A nanobody against L-threonylcarbamoyladenylate synthase

The target, from Thermoplasmata: MVKLDFYRAIDALKNGNIIVYPTDTLYGLGADIYNDDAVRKVFIIKNRSFDNPLSVAVSNIDEIDKIAFLNEKSRGLAEAFLPGGLTIILKKRNVISDVVTAGLNKVAVRIPDNKVALELLSRFGPLTATSANIHGKKTPFIIKDILMQFKKDDISEYLDIGKICGKPSTIVDASGENIKIVRLGVVSEKDILDAI

The starting nanobody (VHH): QVQLQESGGGLVQAGGSLRVSCAASGRTSDISIMAWFRQAPGKEREFLAAMFSDGGAYYGDSVRGRFTISRDYAKNSVDLQLDGLRPEDTAVYYCAARLYDSSSYFTPRKYYWGQGTQVTVSS

Predicted structure:
């Protein structure tokens, strides 16, 4: 039986360090979104361009409302599909720094359908949500492969639940007047249109 | 449209310093990022530093600790202070700007580029 150490993961996050945590799609790199230095570490260890914004994971819909603006349509999407495989791009509130969003006035948010992720997010707060891979390299499905891809000190803690190989989330932009499907994933276009 | 004009390049001895400046004109209120890049002969263009609208900065690995990006609000310019210069810093230094974009969050963004300013570091 795998014993997950939420205390060590949360302690690492409080110290501005990076963790690996599970989601319903892939393992993600987690940093405190309110710590710009921690967010910069995510970009550095991934070799990710400064102008490629990160997604944010939260524990519930009320937490979305603290970092972004929900309207009737986007709230409907959130209620219908979250927790789950939908990422919603929303107009951001000023609490979200430009480092996270690469200078955009939007933020991509999700609520992962994973009990470990939800407990972590509920106990600590919002985290970065990006796949645990270096830019241009294969996305790992198990912690062993993540450990081999990253340098020893890049990641402080791992919440290991075995193999994760889920399909990508569907991405919608709900930051404007109209809903725009950016990428189709596990949530179909028909289901999105029916929910709005 | 945004127009960018770099200045402040020149010849400097190793260990020395230069300040390069990028003045923006046109749709400057729509700029979300001002950034500096460089390109040495025979090499790919390299990211150096970026300045976000909220005043945050981000630095590339090769120049972290040696270069400092700053904004001059009065001149509507973004400057890069180049300290501890080495011969391998010899390159054309380019200013770039990205506008706020109503397109997808994850879609690559178009940059406006300046003409560049030459920095030459002698040994």
């Amino acid at each position: 039986m795998v014993k997950l150490d939420f205390y060590r993961a949360i302690d690492a996050l409080k110290n501005g360090n990076i963790i690996v945590y599970p989601t319903d799609t892939l393992y993600g790199l987690g940093a405190d979104i309110y710590n710009d230095d921690a967010v910069r570490k995510v970009f550095i260890i991934k070799n990710r361009s400064f102008d490629n914004p990160l997604s944010v994971a939260v524990s519930n819909i009320d937490e979305i409302d603290k970092i972004a603006f929900l309207n009737e349509k986007s709230r409907g999407l959130a209620e219908a599909f979250l927790p789950g495989g939908l990422t919603i791009i929303l107009k951001k509130r000023n609490v979200i720094s430009d480092v996270v969003t690469a200078g955009l006035n939007k933020v991509a948010v999700r609520i992962p359908d994973n009990k470990v992720a939800l407990e972590l997010l509920s106990r600590f707060g919002p985290l970065t949500a990006t796949s645990a891979n270096i830019h241009g390299k294969k996305t790992p499905f198990i912690i062993k492969d993540i450990l081999m891809q990253f340098k020893k000190d890049d990641i402080s803690e791992y919440l290991d639940i075995g193999k994760i190989c889920g399909k990508p989330s569907t991405i919608v932009d709900a930051s404007g007047e109209n809903i725009k499907i950016v990428r189709l994933g596990v949530v179909s276009e028909k289901d999105i249109l029916d929910a709005i | 449209q945004v127009q960018l004009q770099e200045s402040g390049g020149g010849l400097v001895q190793a260990g020395g310093s230069l300040r390069v400046s990028c003045a923006a004109s046109g749709r400057t209120s729509d700029i979300s990022i001002m950034a500096w890049f460089r390109q040495a002969p025979g090499k790919e263009r390299e990211f150096l530093a970026a300045m976000f609208s909220d005043g945050g900065a981000y630095y590339g690995d090769s120049v972290r600790g040696r270069f400092t990006i700053s904004r001059d609000y009065a001149k509507n310019s973004v400057d890069l202070q180049l300290d501890g210069l080495r011969p391998e810093d010899t390159a054309v230094y380019y200013c770039a700007a990205r506008l706020y974009d109503s397109s997808s969050y994850f879609t690559p963004r178009k940059y406006y580029w300046g003409q560049g300013t030459q920095v030459t570091v002698s040994s």

The site spans target helices carrying Arg40, Phe43 and Asp98, loops carrying Phe50 and Ala102 to Asn105, and strands carrying Ile89, Ala108 and Ile171. The binder's Ile33, Phe37, Phe47 and Ala50 gather around target Phe50. Its CDR2 loop faces the helices, and its CDR3 loop reaches the strands. Numbering is sequential along each chain and follows no antibody scheme.

All structures and binding outcomes here come from computation, not measurement. Each variant is made from, and compared with, the best design so far, called the template.

1. Q: How is predicted binding affected by lysine in place of the binder's Arg109? A: It isn't, really. In CDR3, arginine only grazes target Leu104, while lysine rests against it, and binder Tyr100 settles against target Asn105. The swap keeps a long, positive side chain at the edge of the interface, which may be why it matters so little. The template stays.

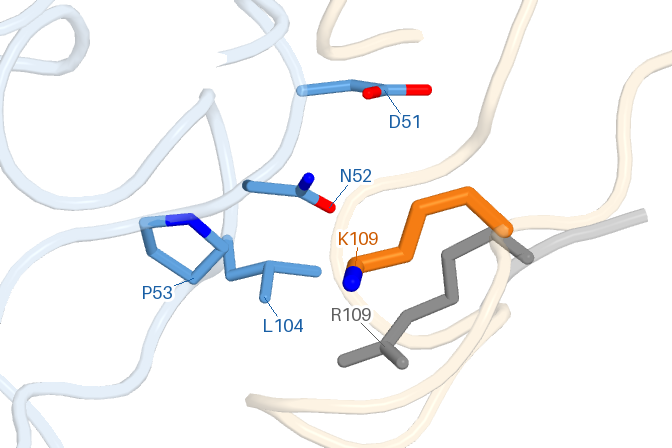
Lysine in place of Arg109 near target Asp51, Pro53 and Leu104, with the old side chain gray, the new one orange and the target's residues blue. Each close-up shows one of several predicted models, with close polar atoms joined by dashes; the description keeps to bonds found in a majority of the models.

2. Q: Does predicted binding survive glycine in place of the binder's Ile33, together with asparagine in place of Asp101? A: No, it weakens sharply, and no reliable complex emerges. In the template, Ile33 of CDR1 lies against target Phe50, whereas Asp101 of CDR3 only brushes target Leu104 and Lys106. Stripping hydrophobic cover from Phe50 seems the likelier cause, but the edits are not tested apart. Both are dropped.

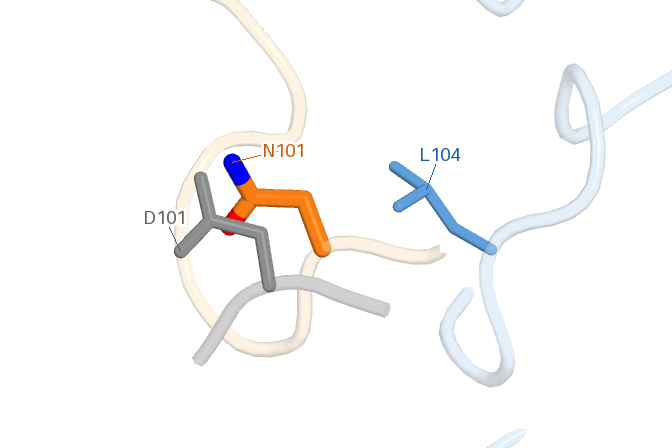
Asparagine in place of Asp101, beside target Leu104.

3. Q: Does leucine in place of the binder's Phe52 leave predicted binding intact? A: No, it impairs it. This CDR2 ring spreads across target Phe50, Asp98, Val99, Ala102 and Gly103; leucine keeps only Asp98. Binder Asp54 also loses its hold on Asp98 and nears the like-charged target Asp36. New hydrogen bonds from binder Ser32 and Tyr100 do not compensate, suggesting that this surface needs the ring's broad face. Phe52 stays.

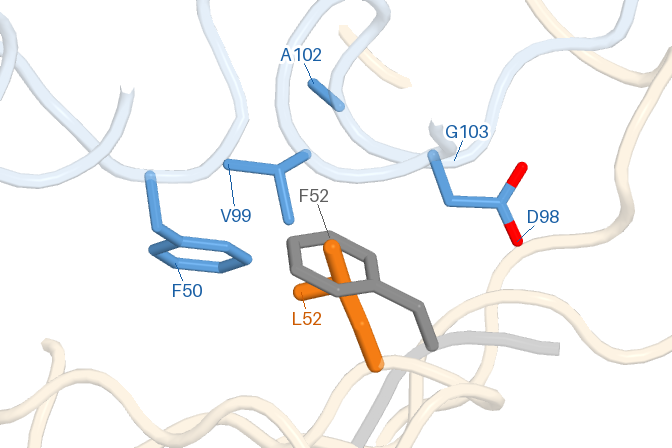
Leucine in place of Phe52, among target Phe50, Asp98, Val99, Ala102 and Gly103.

4. Q: Would aspartate in place of the binder's Tyr58 be a predicted gain or loss for binding? A: A large loss, with no dependable placement on the target. The CDR2 tyrosine nestles against target Arg40, Phe43 and Phe50. Aspartate could in principle pair with the arginine, but a short, charged group is probably a poor neighbor for the aromatic rings. The edit is discarded.

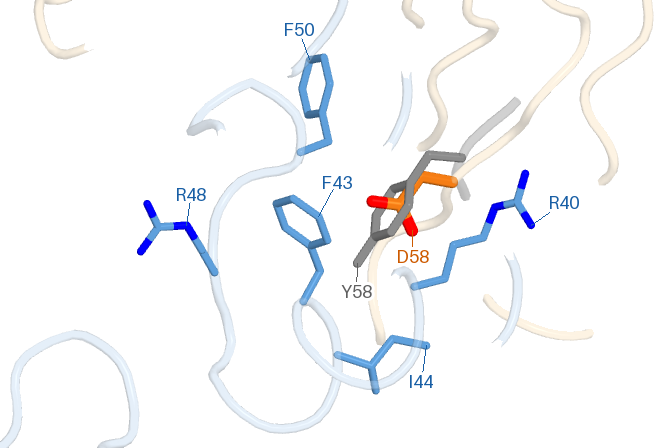
Aspartate in place of Tyr58, with target Arg40, Phe43, Ile44 and Phe50.

5. Q: True or false: a variant with serine in place of the binder's Gly56 would outperform the template in predicted binding. A: True, it would. Glycine makes no lasting contact, while serine lightly touches target Asp36, Arg40, Ser97, Asp98 and Val99. The backbone of binder Ser53 also gains a hydrogen bond to Asp98. A small polar side chain may fill a gap here and steady the CDR2 turn. This variant becomes the template.

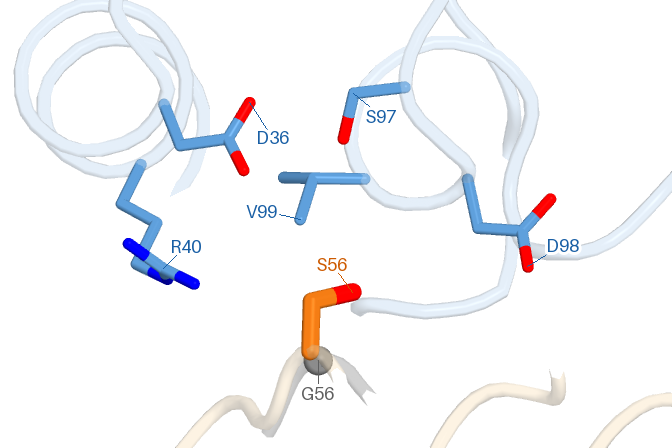
Serine in place of Gly56, near target Asp36, Arg40, Ser97, Asp98 and Val99.

6. Q: Good or bad for predicted binding: isoleucine in place of both Ser53 and Ser102 of the binder? A: Bad. In CDR2, position 53 keeps its backbone hydrogen bond to target Asp98. In CDR3, position 102 goes from skimming target Leu104 and Lys106 to bonding with Lys106 through its backbone. These contacts do not explain the decline, and neither edit can be singled out. Both serines stay.

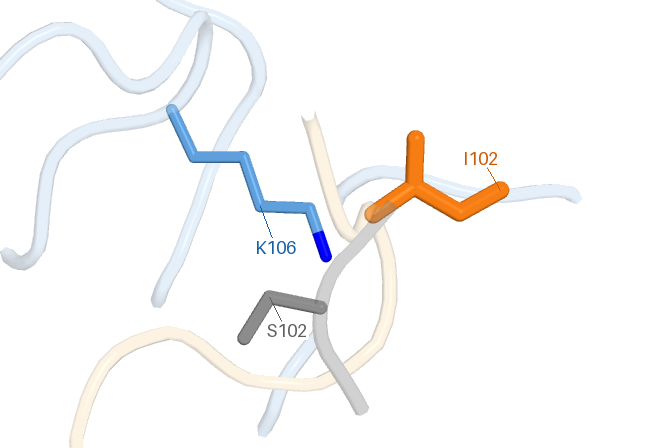
Isoleucine in place of Ser102 beside target Lys106, with the old binder laid onto the new pose.

7. Q: How is predicted binding affected by alanine in place of the binder's Tyr58? A: Negatively. Where the ring meets target Arg40, Phe43 and Phe50, the methyl group scarcely reaches Phe50, and binder Arg98 loses its contact with target Leu104. Since alanine brings no charge, the result suggests that the ring's bulk is valuable in itself. The template is unchanged.

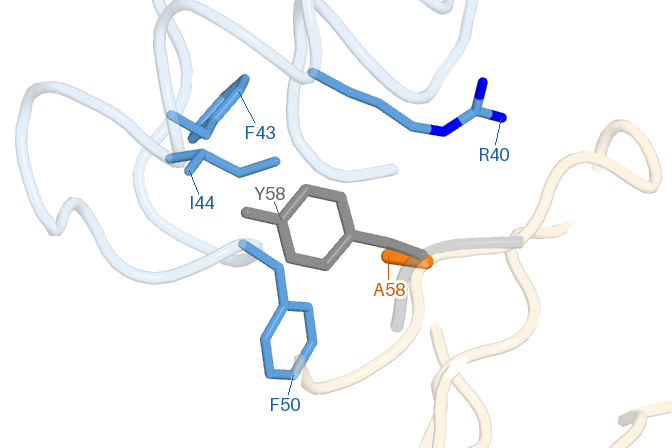
Alanine in place of Tyr58, with target Arg40, Phe43, Ile44 and Phe50.

8. Q: Does predicted binding survive alanine in place of the binder's Asp54? A: No, it weakens. This CDR2 aspartate sits close to target Asp98, so removing its charge might look helpful. Yet its side chain also leans on Asp98 and hydrogen-bonds to that residue's backbone. Alanine keeps only the bond made by its own backbone, and binder Ser53 loses its bond to Asp98, though binder Ser102 gains one to target Lys106. The aspartate's contacts apparently outweigh the repulsion, and it stays.

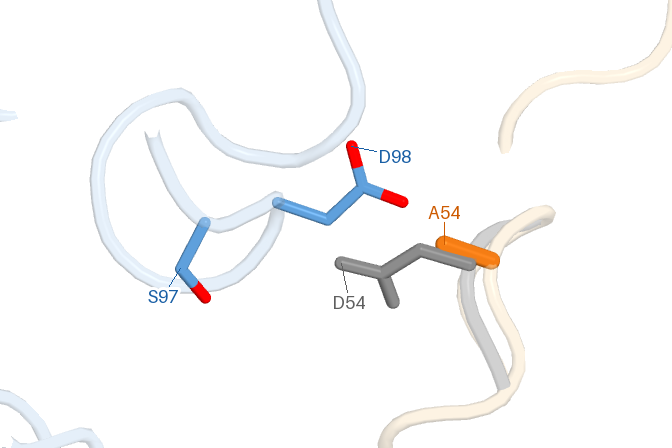
Alanine in place of Asp54, beside target Ser97 and Asp98.

9. Q: Does lysine in place of the binder's Tyr58, with serine in place of Tyr100, leave predicted binding intact? A: No, it impairs it severely. Lysine still lies along target Phe43 and Phe50 and bonds to the Phe50 backbone, but contact with target Arg40 disappears, perhaps through charge repulsion. In CDR3, position 100 trades packing against target Asn105 for a bond between their backbones. Binder Ser53 adds a side-chain bond to target Asp98. The other edits at 58 make lysine the main suspect, though it is not isolated. Neither edit is kept.

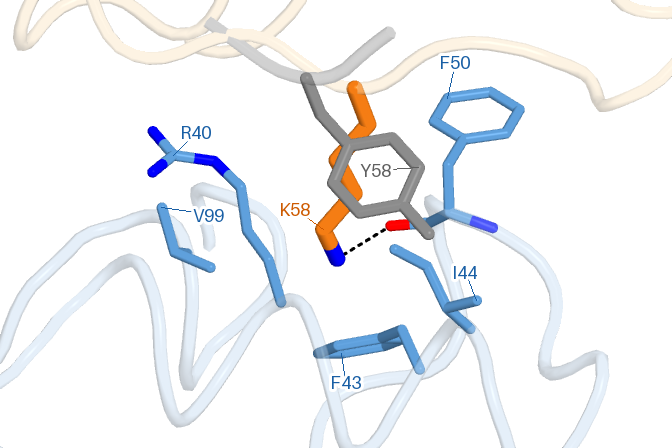
Lysine in place of Tyr58, with target Arg40, Phe43, Ile44, Phe50 and Val99.

10. Q: Would leucine in place of the binder's Ser32, with phenylalanine in place of Tyr100, be a predicted gain or loss? A: A large loss, leaving the binding geometry uncertain. In the template, Ser32 of CDR1 just reaches target Gly103, and Tyr100 rests on target Asn105. Phenylalanine removes only a hydroxyl, whereas leucine adds bulk that could crowd the target loop, but that reading is tentative. Both edits are set aside.

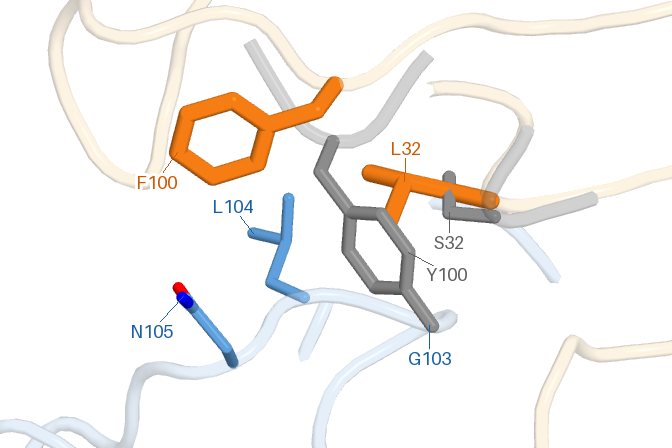
Phenylalanine in place of Tyr100 and leucine in place of Ser32, by target Gly103, Leu104 and Asn105.

11. Q: True or false: a variant with histidine in place of the binder's Tyr105 would outperform the template in predicted binding. A: False, it would fall far short, with no trustworthy docking. This CDR3 tyrosine fits among target Pro53, Ile89, Leu104, Lys106, Val107 and Ala108 and hydrogen-bonds to the backbone of target Leu54. Histidine, shorter and more polar, presumably cannot both fill this largely hydrophobic pocket and reach that backbone. Tyr105 stays.

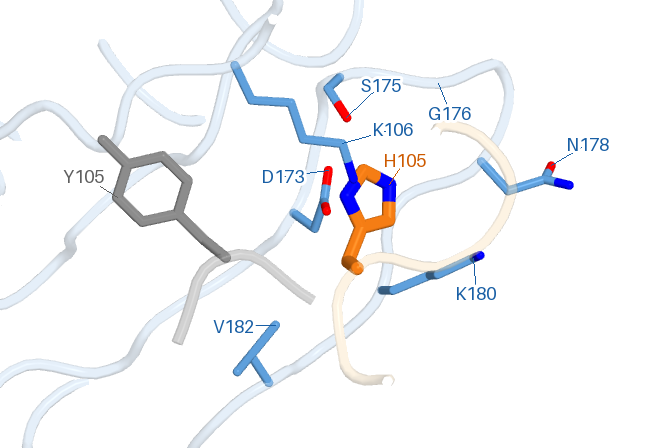
Histidine in place of Tyr105, with the variant laid onto the earlier design's pose and target Lys106, Asp173, Lys180 and Val182 drawn.

12. Q: Good or bad for predicted binding: threonine in place of the binder's Ala57, with valine in place of Ser102? A: Good. In CDR2, position 57 keeps its backbone bond to target Arg40, while Val102 turns a glancing contact into a backbone bond to target Lys106. Isoleucine makes that bond too in variant 6, so it cannot be the whole explanation. These branched side chains may stiffen their loops, but the credit cannot be divided. Both enter the template.

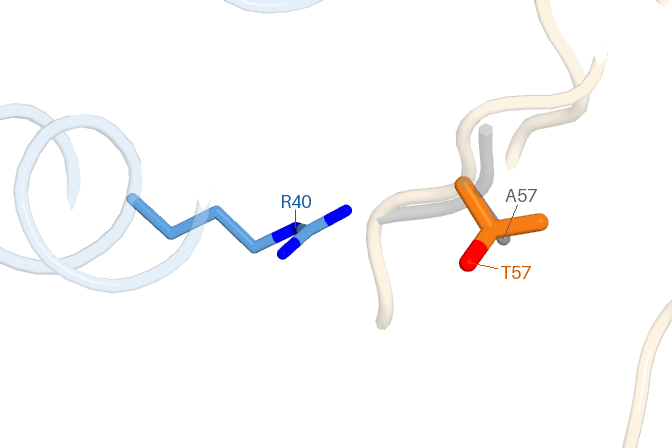
Threonine in place of Ala57, beside target Arg40.

13. Q: How is predicted binding affected by tryptophan in place of the binder's Phe52, with glycine in place of Tyr100? A: Very negatively, and no credible arrangement is found. In the template, Phe52 covers target Asp98, Val99, Ala102 and Gly103, and Tyr100 lies against target Leu104 and Asn105. Tryptophan may be too large, or glycine may loosen CDR3; either could be responsible. The template stands.

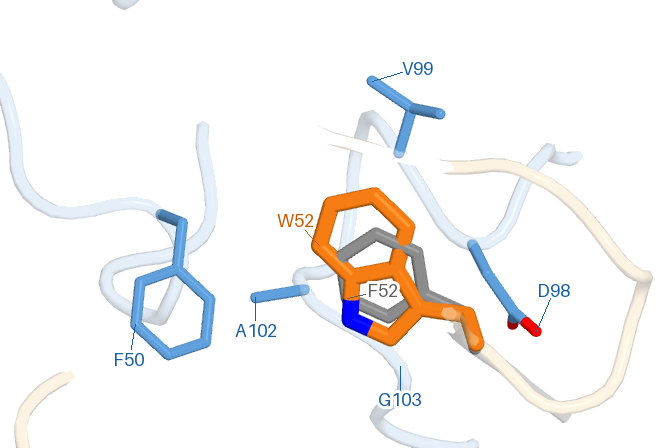
Tryptophan in place of Phe52, among target Phe50, Asp98, Val99, Ala102 and Gly103.

14. Q: Does predicted binding survive threonine in place of the binder's Ser103? A: Yes, intact. This CDR3 serine only skims target Lys106 and Asp173, and threonine makes no persistent contact. Binder Ser53 loses its backbone bond to target Asp98 at no evident cost. The side chain at 103 seems peripheral, and serine is retained.

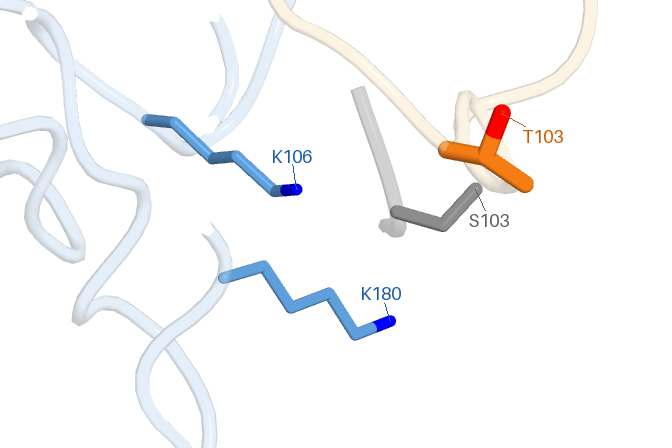
Threonine in place of Ser103, near target Lys106 and Lys180.

15. Q: Does glycine in place of the binder's Ser32 leave predicted binding intact? A: Yes, and it improves it. Serine now presses against target Gly103, which glycine hardly touches. Meanwhile binder Ile33 gains contact with target Ala102, and the backbones of binder Tyr100 and target Asn105 form a hydrogen bond. Removing the side chain probably lets the neighboring loops settle closer, consistent with the suspicion about leucine in variant 10. Gly32 joins the template.

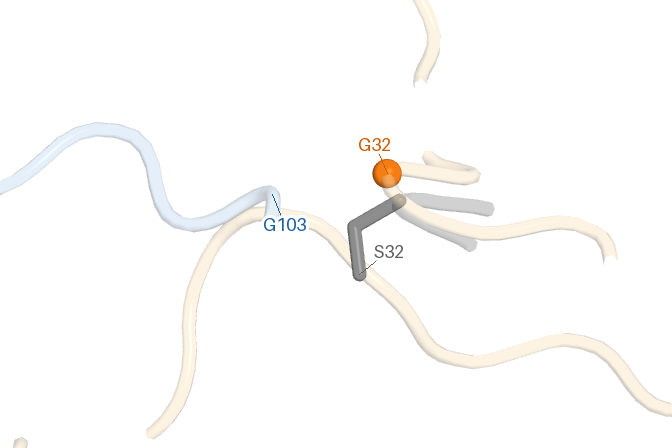
Glycine in place of Ser32, beside target Gly103.

16. Q: Would phenylalanine in place of the binder's Tyr58, with glutamine in place of Tyr100, be a predicted gain or loss? A: A gain. Phenylalanine keeps the contacts with target Arg40, Phe43 and Phe50, so the hydroxyl appears dispensable. Glutamine gives up packing against target Leu104 and Asn105 but retains the backbone bond to Asn105, and binder Ser103 gains a backbone bond to target Lys106. This variant cannot show which edit helps, and both are carried forward.

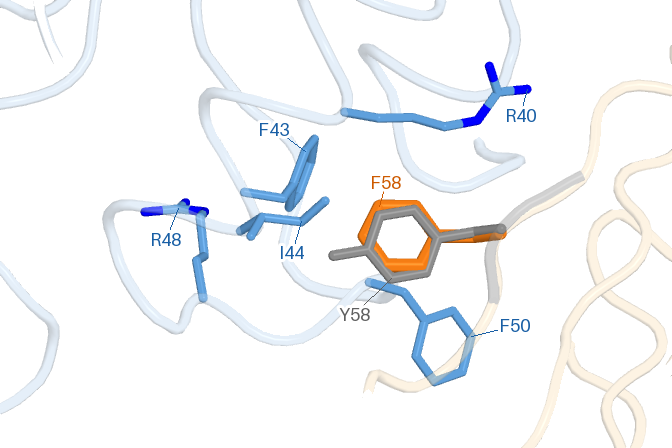
Phenylalanine in place of Tyr58, with target Arg40, Phe43, Ile44 and Phe50.

17. Q: True or false: a variant with serine in place of the binder's Gln100 would outperform the template in predicted binding. A: False, the two would roughly tie. Serine preserves the backbone pairing with target Asn105 and adds contact with target Leu104, while binder Tyr105 gains a bond to the backbone of target Ala108. Position 100 seems to work mainly through its backbone, which further implicates lysine in variant 9. Gln100 stays.

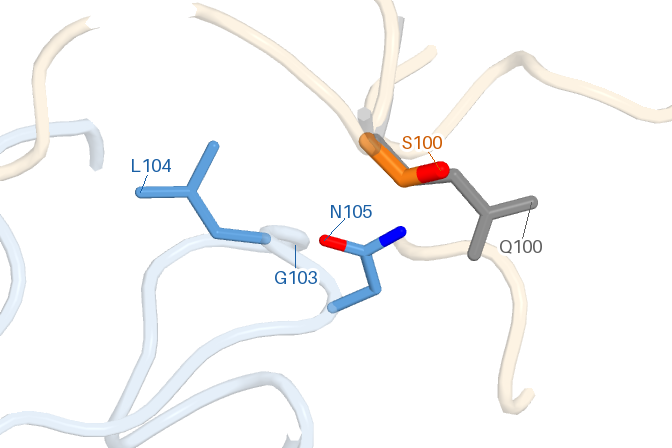
Serine in place of Gln100, by target Gly103, Leu104 and Asn105.

18. Q: Good or bad for predicted binding: tyrosine in place of the binder's Gln100, with methionine in place of Arg109? A: Neither, really. Tyrosine again lies against target Leu104 and Asn105, keeping the backbone bond, while methionine loses arginine's faint contacts with target Asp51, Pro53 and Leu104. Binder Asp101 and Tyr111 gain packing against target Asn105 and Asp51, respectively, and binder Ser103 loses its bond to target Lys106. Both positions look tolerant, although opposing effects could cancel. The template stays.

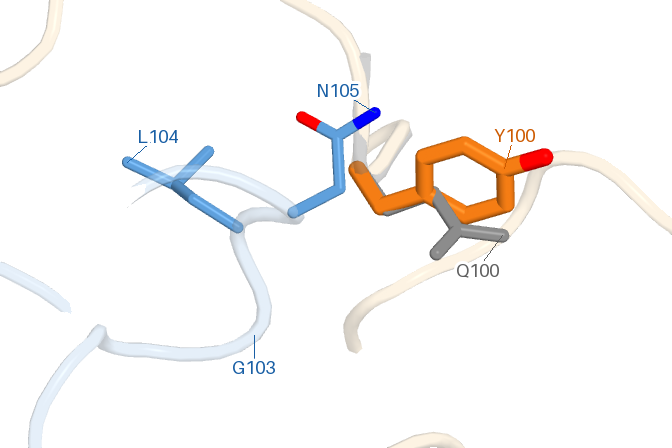
Tyrosine in place of Gln100, by target Gly103, Leu104 and Asn105.

The best design overall is variant 16, which carries Gly32, Ser56, Thr57, Phe58, Gln100 and Val102. It is predicted to bind far better than the starting nanobody, and its interface is modelled with confidence.

Its sequence: QVQLQESGGGLVQAGGSLRVSCAASGRTSDIGIMAWFRQAPGKEREFLAAMFSDGSTFYGDSVRGRFTISRDYAKNSVDLQLDGLRPEDTAVYYCAARLQDVSSYFTPRKYYWGQGTQVTVSS

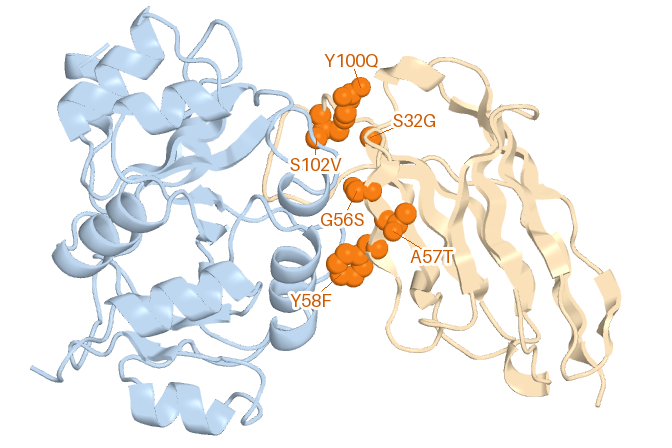
The whole final complex, with the target pale blue, the binder pale orange and the side chains that differ from the start as orange spheres.

For this target, the predictions favor aromatic anchors on the binder: phenylalanine at 52 over target Asp98, Val99, Ala102 and Gly103; phenylalanine or tyrosine at 58 against target Arg40, Phe43 and Phe50; and tyrosine at 105 in the pocket by target Pro53 and Ile89. Hydrophobic support comes from binder Ile33, Phe37, Phe47 and Ala50 around target Phe50, and from binder Phe106 against target Ala108 and Ile171, though none of these is tested alone.

Around the anchors, the predictions favor aspartate at binder position 54, serine at 56, glycine at 32, and Thr57 with Val102 as a pair, along with backbone hydrogen bonds to target Arg40, Asp98, Asn105 and Lys106. Binder positions 100, 103 and 109 allow some variety. The things to avoid are a smaller side chain at 52 or 105, a small or charged one at 58, probably bulk at 32, and removing Asp54 merely because it sits near a like charge.